The target was a ribonuclease inhibitor from Pseudomonadota.

Target sequence: MTKTLTLEGARIRDIASFYAEVNRVFMAGENWTLGESLDAFEDMLHGGYGAIAGREPVRLVWKDLEASRSALGAEATAAQLRAKLQRPDLFDVARIGRQLDAVERGEGPTYFDTILHILAGHPNIELVAA

Starting nanobody, numbered sequentially along the chain: QVQLVETGGGLVQPGGSLRLSCTASGFTFSLIFMNWVRQAPGKGLEWLSRIYTDASRTKYADSVKGRFTISRDNAKNTLYLQMNSLQPDDTAVYFCARENAYLTDGLDALDSWGQGTQVTVSS

The predicted pose of the binder on its target:
Amino acid sequence: MTKTLTLEGARIRDIASFYAEVNRVFMAGENWTLGESLDAFEDMLHGGYGAIAGREPVRLVWKDLEASRSALGAEATAAQLRAKLQRPDLFDVARIGRQLDAVERGEGPTYFDTILHILAGHPNIELVAA
Amino acid sequence: QVQLVETGGGLVQPGGSLRLSCTASGFTFSLIFMNWVRQAPGKGLEWLSRIYTDASRTKYADSVKGRFTISRDNAKNTLYLQMNSLQPDDTAVYFCARENAYLTDGLDALDSWGQGTQVTVSS
Repeated sequence: MTKTLTLEGARIRDIASFYAEVNRVFMAGENWTLGESLDAFEDMLHGGYGAIAGREPVRLVWKDLEASRSALGAEATAAQLRAKLQRPDLFDVARIGRQLDAVERGEGPTYFDTILHILAGHPNIELVAA
Repeated sequence: QVQLVETGGGLVQPGGSLRLSCTASGFTFSLIFMNWVRQAPGKGLEWLSRIYTDASRTKYADSVKGRFTISRDNAKNTLYLQMNSLQPDDTAVYFCARENAYLTDGLDALDSWGQGTQVTVSS
């Protein structure tokens, strides 16, 4: 019996609401809130906490996936990268600048692309577009 | 464990064609941007092409645009490079490589590589 988890893509309008939906779906059984970072998201997928236990098979249904792709697309990604450029004390601004240039040329990767790449590293999780 | 295995290299005359294949395992292939890179004798690595997850979007280096075609079959976990109008300066070891979206554009973004397959173009 394969566990099914469902992301409601209609709830995802930006990076913050992506994490709100991740917390709603994956962290409901926890007494704390997952941090809003891709590193935290990947850590959760290892199955030490949240809705996934270990490496159990999971069917992850992403409803309205193309709406989420747009919401987490080039515009949202560029905005986040520009914010990181304001913090050279925390981020490698040469690297972030190259990422921003690529995103502004439409060549990606976007925040959405990065989420997919993270999911690809967890083959026990089958992504289903709905 | 991520594994990428290239096949299809060989000896071909100028003007000829070859198709390279790369079989992937250990990750969900359909969710990853995939790339071809080559290294000519005595030279550095040259990025050639990227294919996006939906296969309809591709990008090429100017040196191969119009002659090479990248494609993927997500059902078979296989990446392809169709190489036409080959010339002696296309002689190289050809690698397929997996892209890491956390990294910068270009070769620095490639975190897993195959062993490579030799392509030799000689008259």

All structures and binding effects here are model predictions, so experiments might show something different.

Round 1 tried R50Y, and the predicted consequence was greatly weakened binding. R50 in CDR2 had hydrogen-bonded to the backbone of target E107. The variant could not be placed reliably, but tyrosine plausibly lacked the reach and flexibility to keep that bond. The starting design remained the parent sequence.

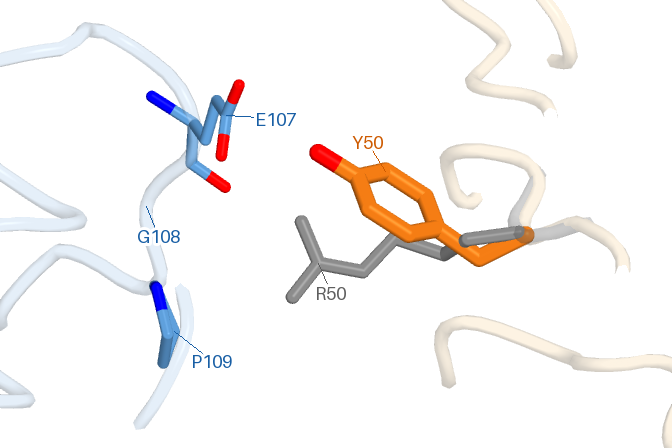
R50Y overlaid on the parent's pose near target E107, G108 and P109, with the old side chain gray, the new one orange and target residues blue. These views use one predicted model apiece and draw its polar contacts as dashes; the text goes by what most predictions agree on, which may be fewer bonds.

For G26S, L31I and D105G in round 2, the computed verdict was strongly unfavorable. Binder G26 had grazed target P123, L31 had nestled against target L116, L119 and A120, and D105 had sat near the like-charged target E107. No dependable complex emerged. Any relief of repulsion may have been outweighed by the CDR1 changes.

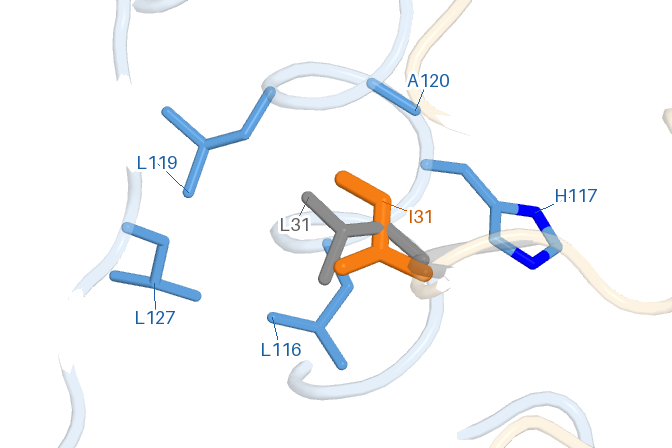
L31I overlaid on the parent's pose beside target L116, L119, A120 and L127.

Round 3's T28I, F33Y and R57E likely made a much looser binder than the parent sequence. Binder T28 had shared a backbone hydrogen bond with target A120, F33 had lain against target P109, D113 and H117, and R57 had bonded to the target's G106 backbone. With three sites altered and the new arrangement uncertain, no single substitution could be blamed.

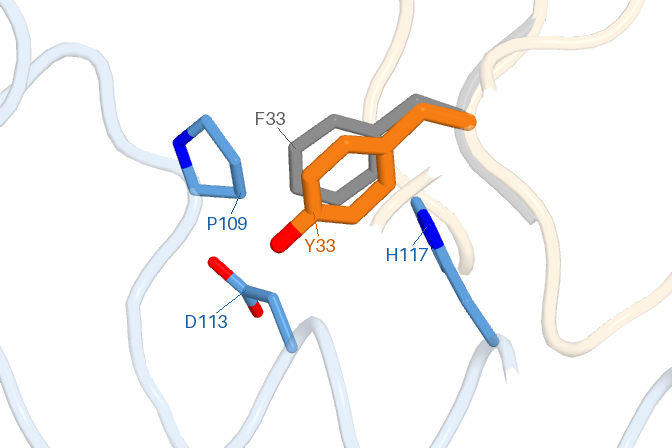
F33Y overlaid on the parent's pose near target P109, D113 and H117.

In round 4, the F27W and Y52K variant's affinity was estimated to be far below the parent's. Binder F27 had only brushed target A120 and P123, whereas Y52 had leaned on target E107 and hydrogen-bonded to its backbone. Lysine might seem a natural partner for that glutamate, yet the pair yielded no credible binding geometry.

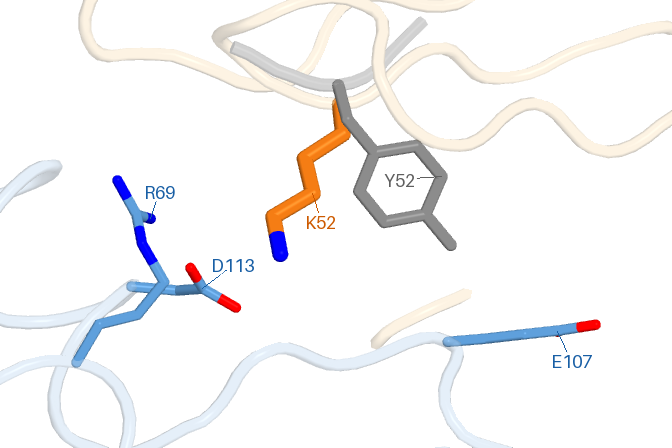
Y52K with target R69, E107 and D113.

With F33N and T104D in round 5, the binder was expected to bind much less avidly. Asparagine removed the ring that had covered target P109, D113 and H117, while aspartate replaced a threonine resting against target R95. A salt bridge there was conceivable, but no trustworthy complex supported it.

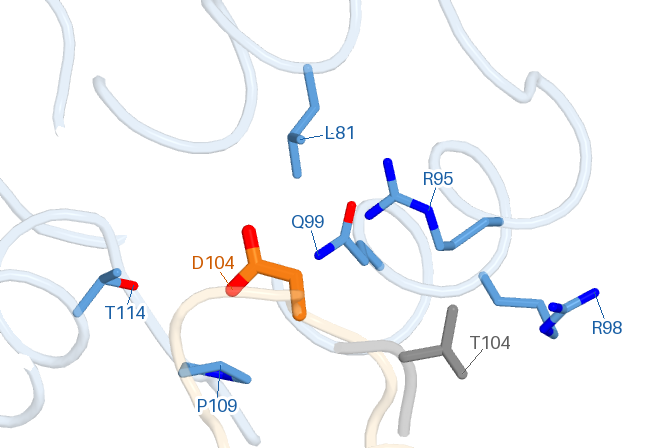
T104D overlaid on the parent's pose near target R95, R98 and Q99.

After Y102W and T104G in round 6, predicted binding improved greatly. In CDR3, Y102 had contacted target L38 and I118 and hydrogen-bonded to the L38 backbone. Tryptophan gave up that bond but spread across target L38, D39, E42, T114 and I118. Glycine dropped the threonine's contact with target R95 and only skimmed Q99 and P109.

Target H117 also changed partners, losing its packing with binder F33 and A101 while gaining packing and a hydrogen bond with N100. The larger ring, a more pliable loop or both could have helped. This variant became the parent sequence.

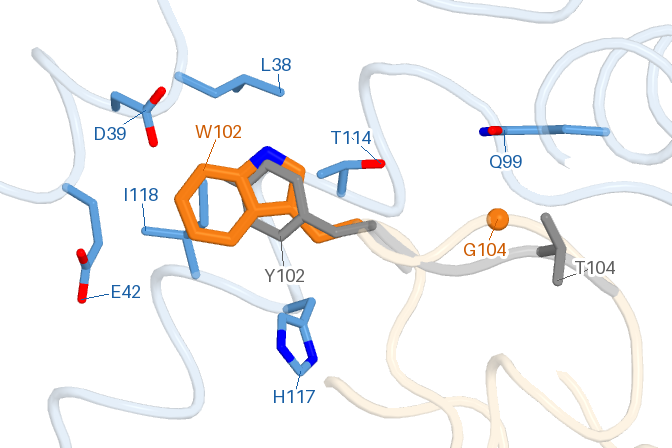
Y102W and T104G with target L38, D39, E42, Q99, T114, H117 and I118.

Round 7 combined F27I, T28M and E99R, and the modelled result was sharply weakened binding. Binder T28 had held target A120, while F27 had lightly touched that alanine and E99 had skirted target P109 and H117. Even marginal contacts can belong to residues that support loop shape, but without a reliable complex the cause stayed unclear.

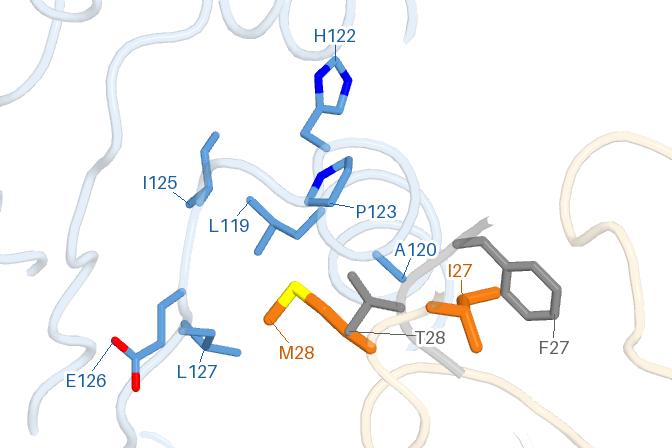
T28M and F27I near target L119, A120 and P123.

For D105P in round 8, the predicted verdict was favorable. By then, binder D105 lay against target A102 and P109. Proline kept both contacts and added target Q99, which also gained a hydrogen bond from the binder's W102 backbone. An uncharged, rigid ring probably suited this small nonpolar patch and steadied CDR3. The substitution was carried forward.

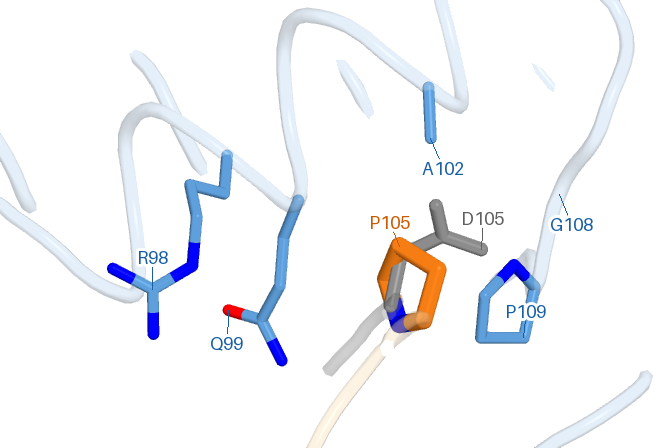
D105P with target Q99, A102 and P109.

Round 9's L31F and I32S likely made the binder looser than the parent sequence. Phenylalanine met the same target residues as leucine had: L116, L119, A120 and L127. Serine, however, kept only a faint touch on target A120, where isoleucine had pressed against both H117 and A120. That lost nonpolar contact was the likelier cause, although the substitutions were not separated. Neither was kept.

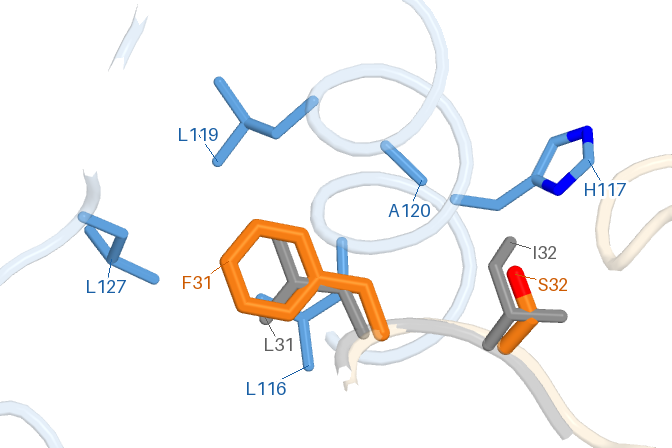
L31F and I32S with target L116, H117, L119, A120 and L127.

In round 10, affinity with F33W and A101I was estimated to be far lower than the parent's. Tryptophan retained the contacts with target P109 and D113, while binder position 101 went from target P109, D113 and T114 to T114 and H117. The nanobody shifted, separating its T28 from target A120 and its L31 from target L116. The added bulk may have levered CDR1 away.

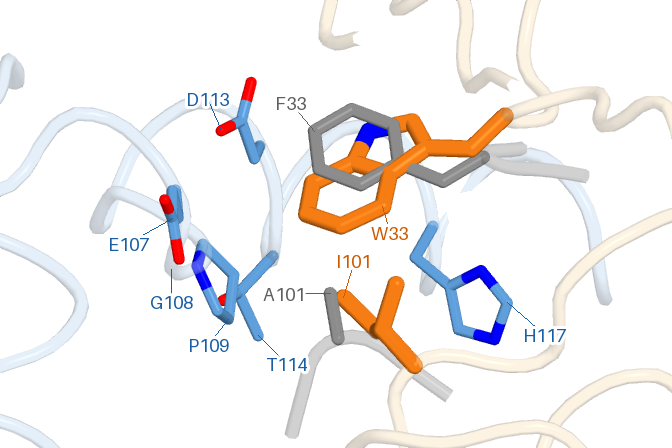
A101I and F33W with target P109, D113, T114 and H117.

The round 11 binder, carrying F33D and Y52L, was expected to bind far less avidly than the parent sequence. Aspartate put a negative charge where the ring had met target P109 and D113, and leucine lacked a hydroxyl for bonding to the target's E107 backbone. Repulsion from D113 was plausible, though the variant's placement was too uncertain to confirm it.

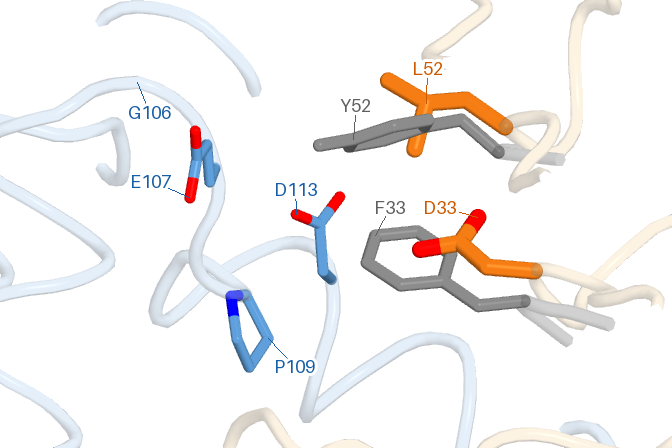
F33D and Y52L near target E107, P109 and D113.

After N100T, L103Q and P105S in round 12, computed binding fell steeply. Binder N100 had hydrogen-bonded to target H117, the L103 backbone had bonded to target R95, and P105 had fitted against target Q99, A102 and P109. No convincing complex was obtained, perhaps because CDR3 lost both its H117 bond and proline's stiffness.

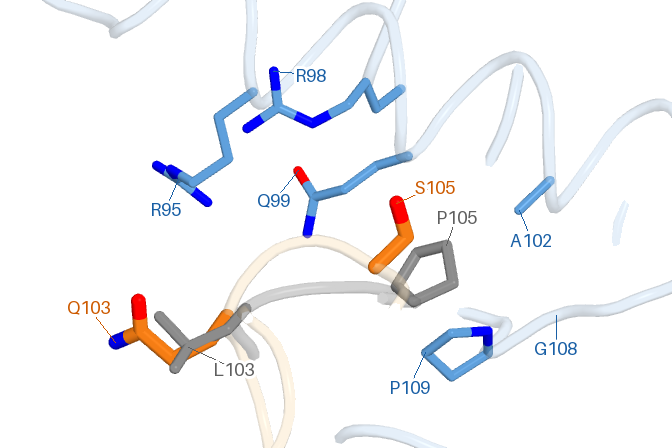
P105S and L103Q near target R95, Q99, A102 and P109.

Round 13 paired T28S with A101I, and the predicted consequence was weakened binding. Serine still touched target A120 but lost the backbone hydrogen bond, and isoleucine traded target D113 for H117. The binder moved, gaining contacts with target R69 but pulling its W102 off target L38 and D39. Both A101I variants had shifted, which suggested limited room there without isolating the effect.

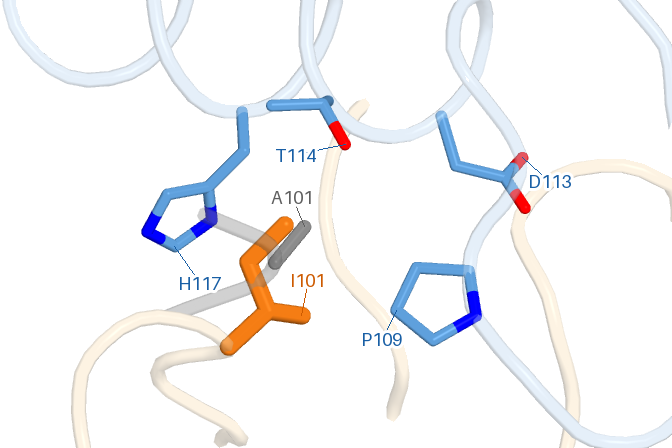
A101I with target P109, D113, T114 and H117.

For L103G and G104Q in round 14, the modelled verdict was heavily unfavorable. Position 103 lost its backbone hydrogen bond to target R95. Glutamine at 104 reached R95 and bonded to target R98, much more than glycine had done, but binder N100 let go of target H117. The local gain apparently came at the expense of the loop's overall fit.

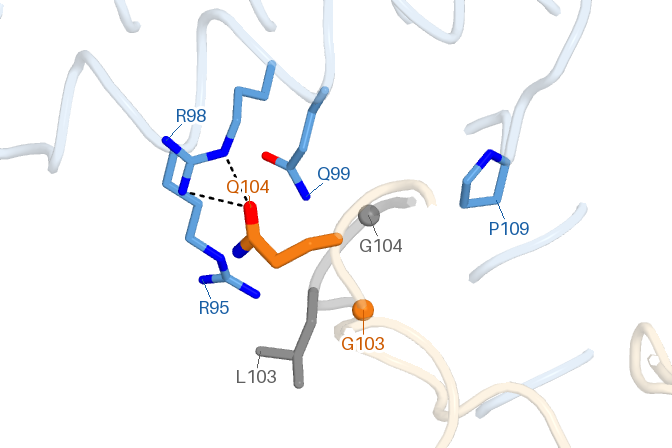
G104Q and L103G with target R95, R98, Q99 and P109.

Round 15's Y52Q, R57N and W102L likely made a tighter binder than the parent sequence. The two CDR2 substitutions gave up hydrogen bonds to the target backbone at E107 and G106, respectively. Leucine at 102 left target L38, D39, E42 and I118, kept T114 and the backbone bond to Q99, and picked up H117. Binder L103 also settled against target R95 and gained a backbone bond to Q99. Better seating of CDR3 may have offset the losses, but the contacts did not fully explain the gain. All three were retained.

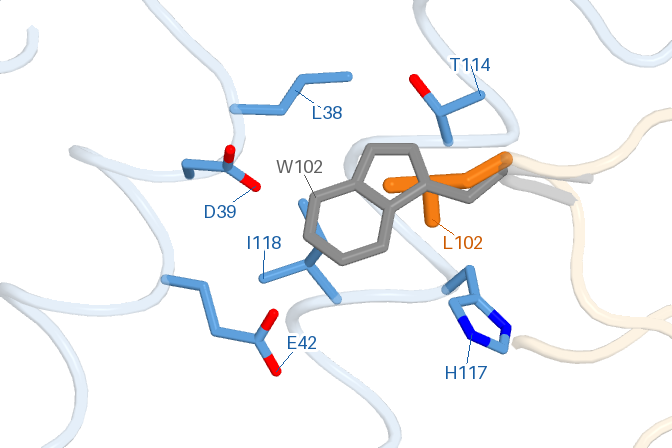
W102L with target L38, D39, E42, T114, H117 and I118.

The best design overall carried Y52Q, R57N, Y102L, T104G and D105P. It was predicted to bind far better than the start, with a confidently modelled interface.

Final sequence: QVQLVETGGGLVQPGGSLRLSCTASGFTFSLIFMNWVRQAPGKGLEWLSRIQTDASNTKYADSVKGRFTISRDNAKNTLYLQMNSLQPDDTAVYFCARENALLGPGLDALDSWGQGTQVTVSS

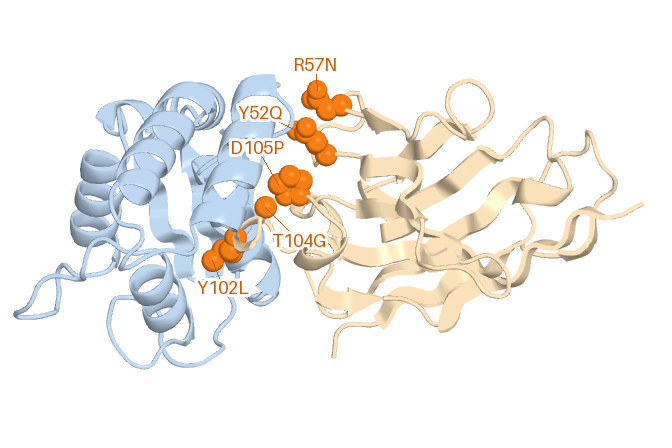
The final complex, with the target pale blue, the binder pale orange and side chains that differ from the start as orange spheres.

For this target, the predictions favored a largely nonpolar CDR1: L31 and I32 against the target helix spanning L116 to A120, F33 over target P109 and D113, and T28 backbone-bonded to target A120. In CDR2 they favored basic residues facing target E107, with R50 bonding to its backbone and K59, which was never varied, pairing with its charge. The bonds from Y52 and R57 were dispensable, at least alongside W102L.

In CDR3, the preferred pattern was a hydrogen-bonding N100 at target H117, a small A101, leucines at 102 and 103 with backbone bonds to target Q99, then glycine and proline. Binder D108 completed it with salt bridges to target R95 and R98. The predictions argued most directly against tyrosine at 50. On the weaker evidence of combined substitutions, they also discouraged replacing F33, putting a small polar residue at 32, or adding bulk at 101 or 104.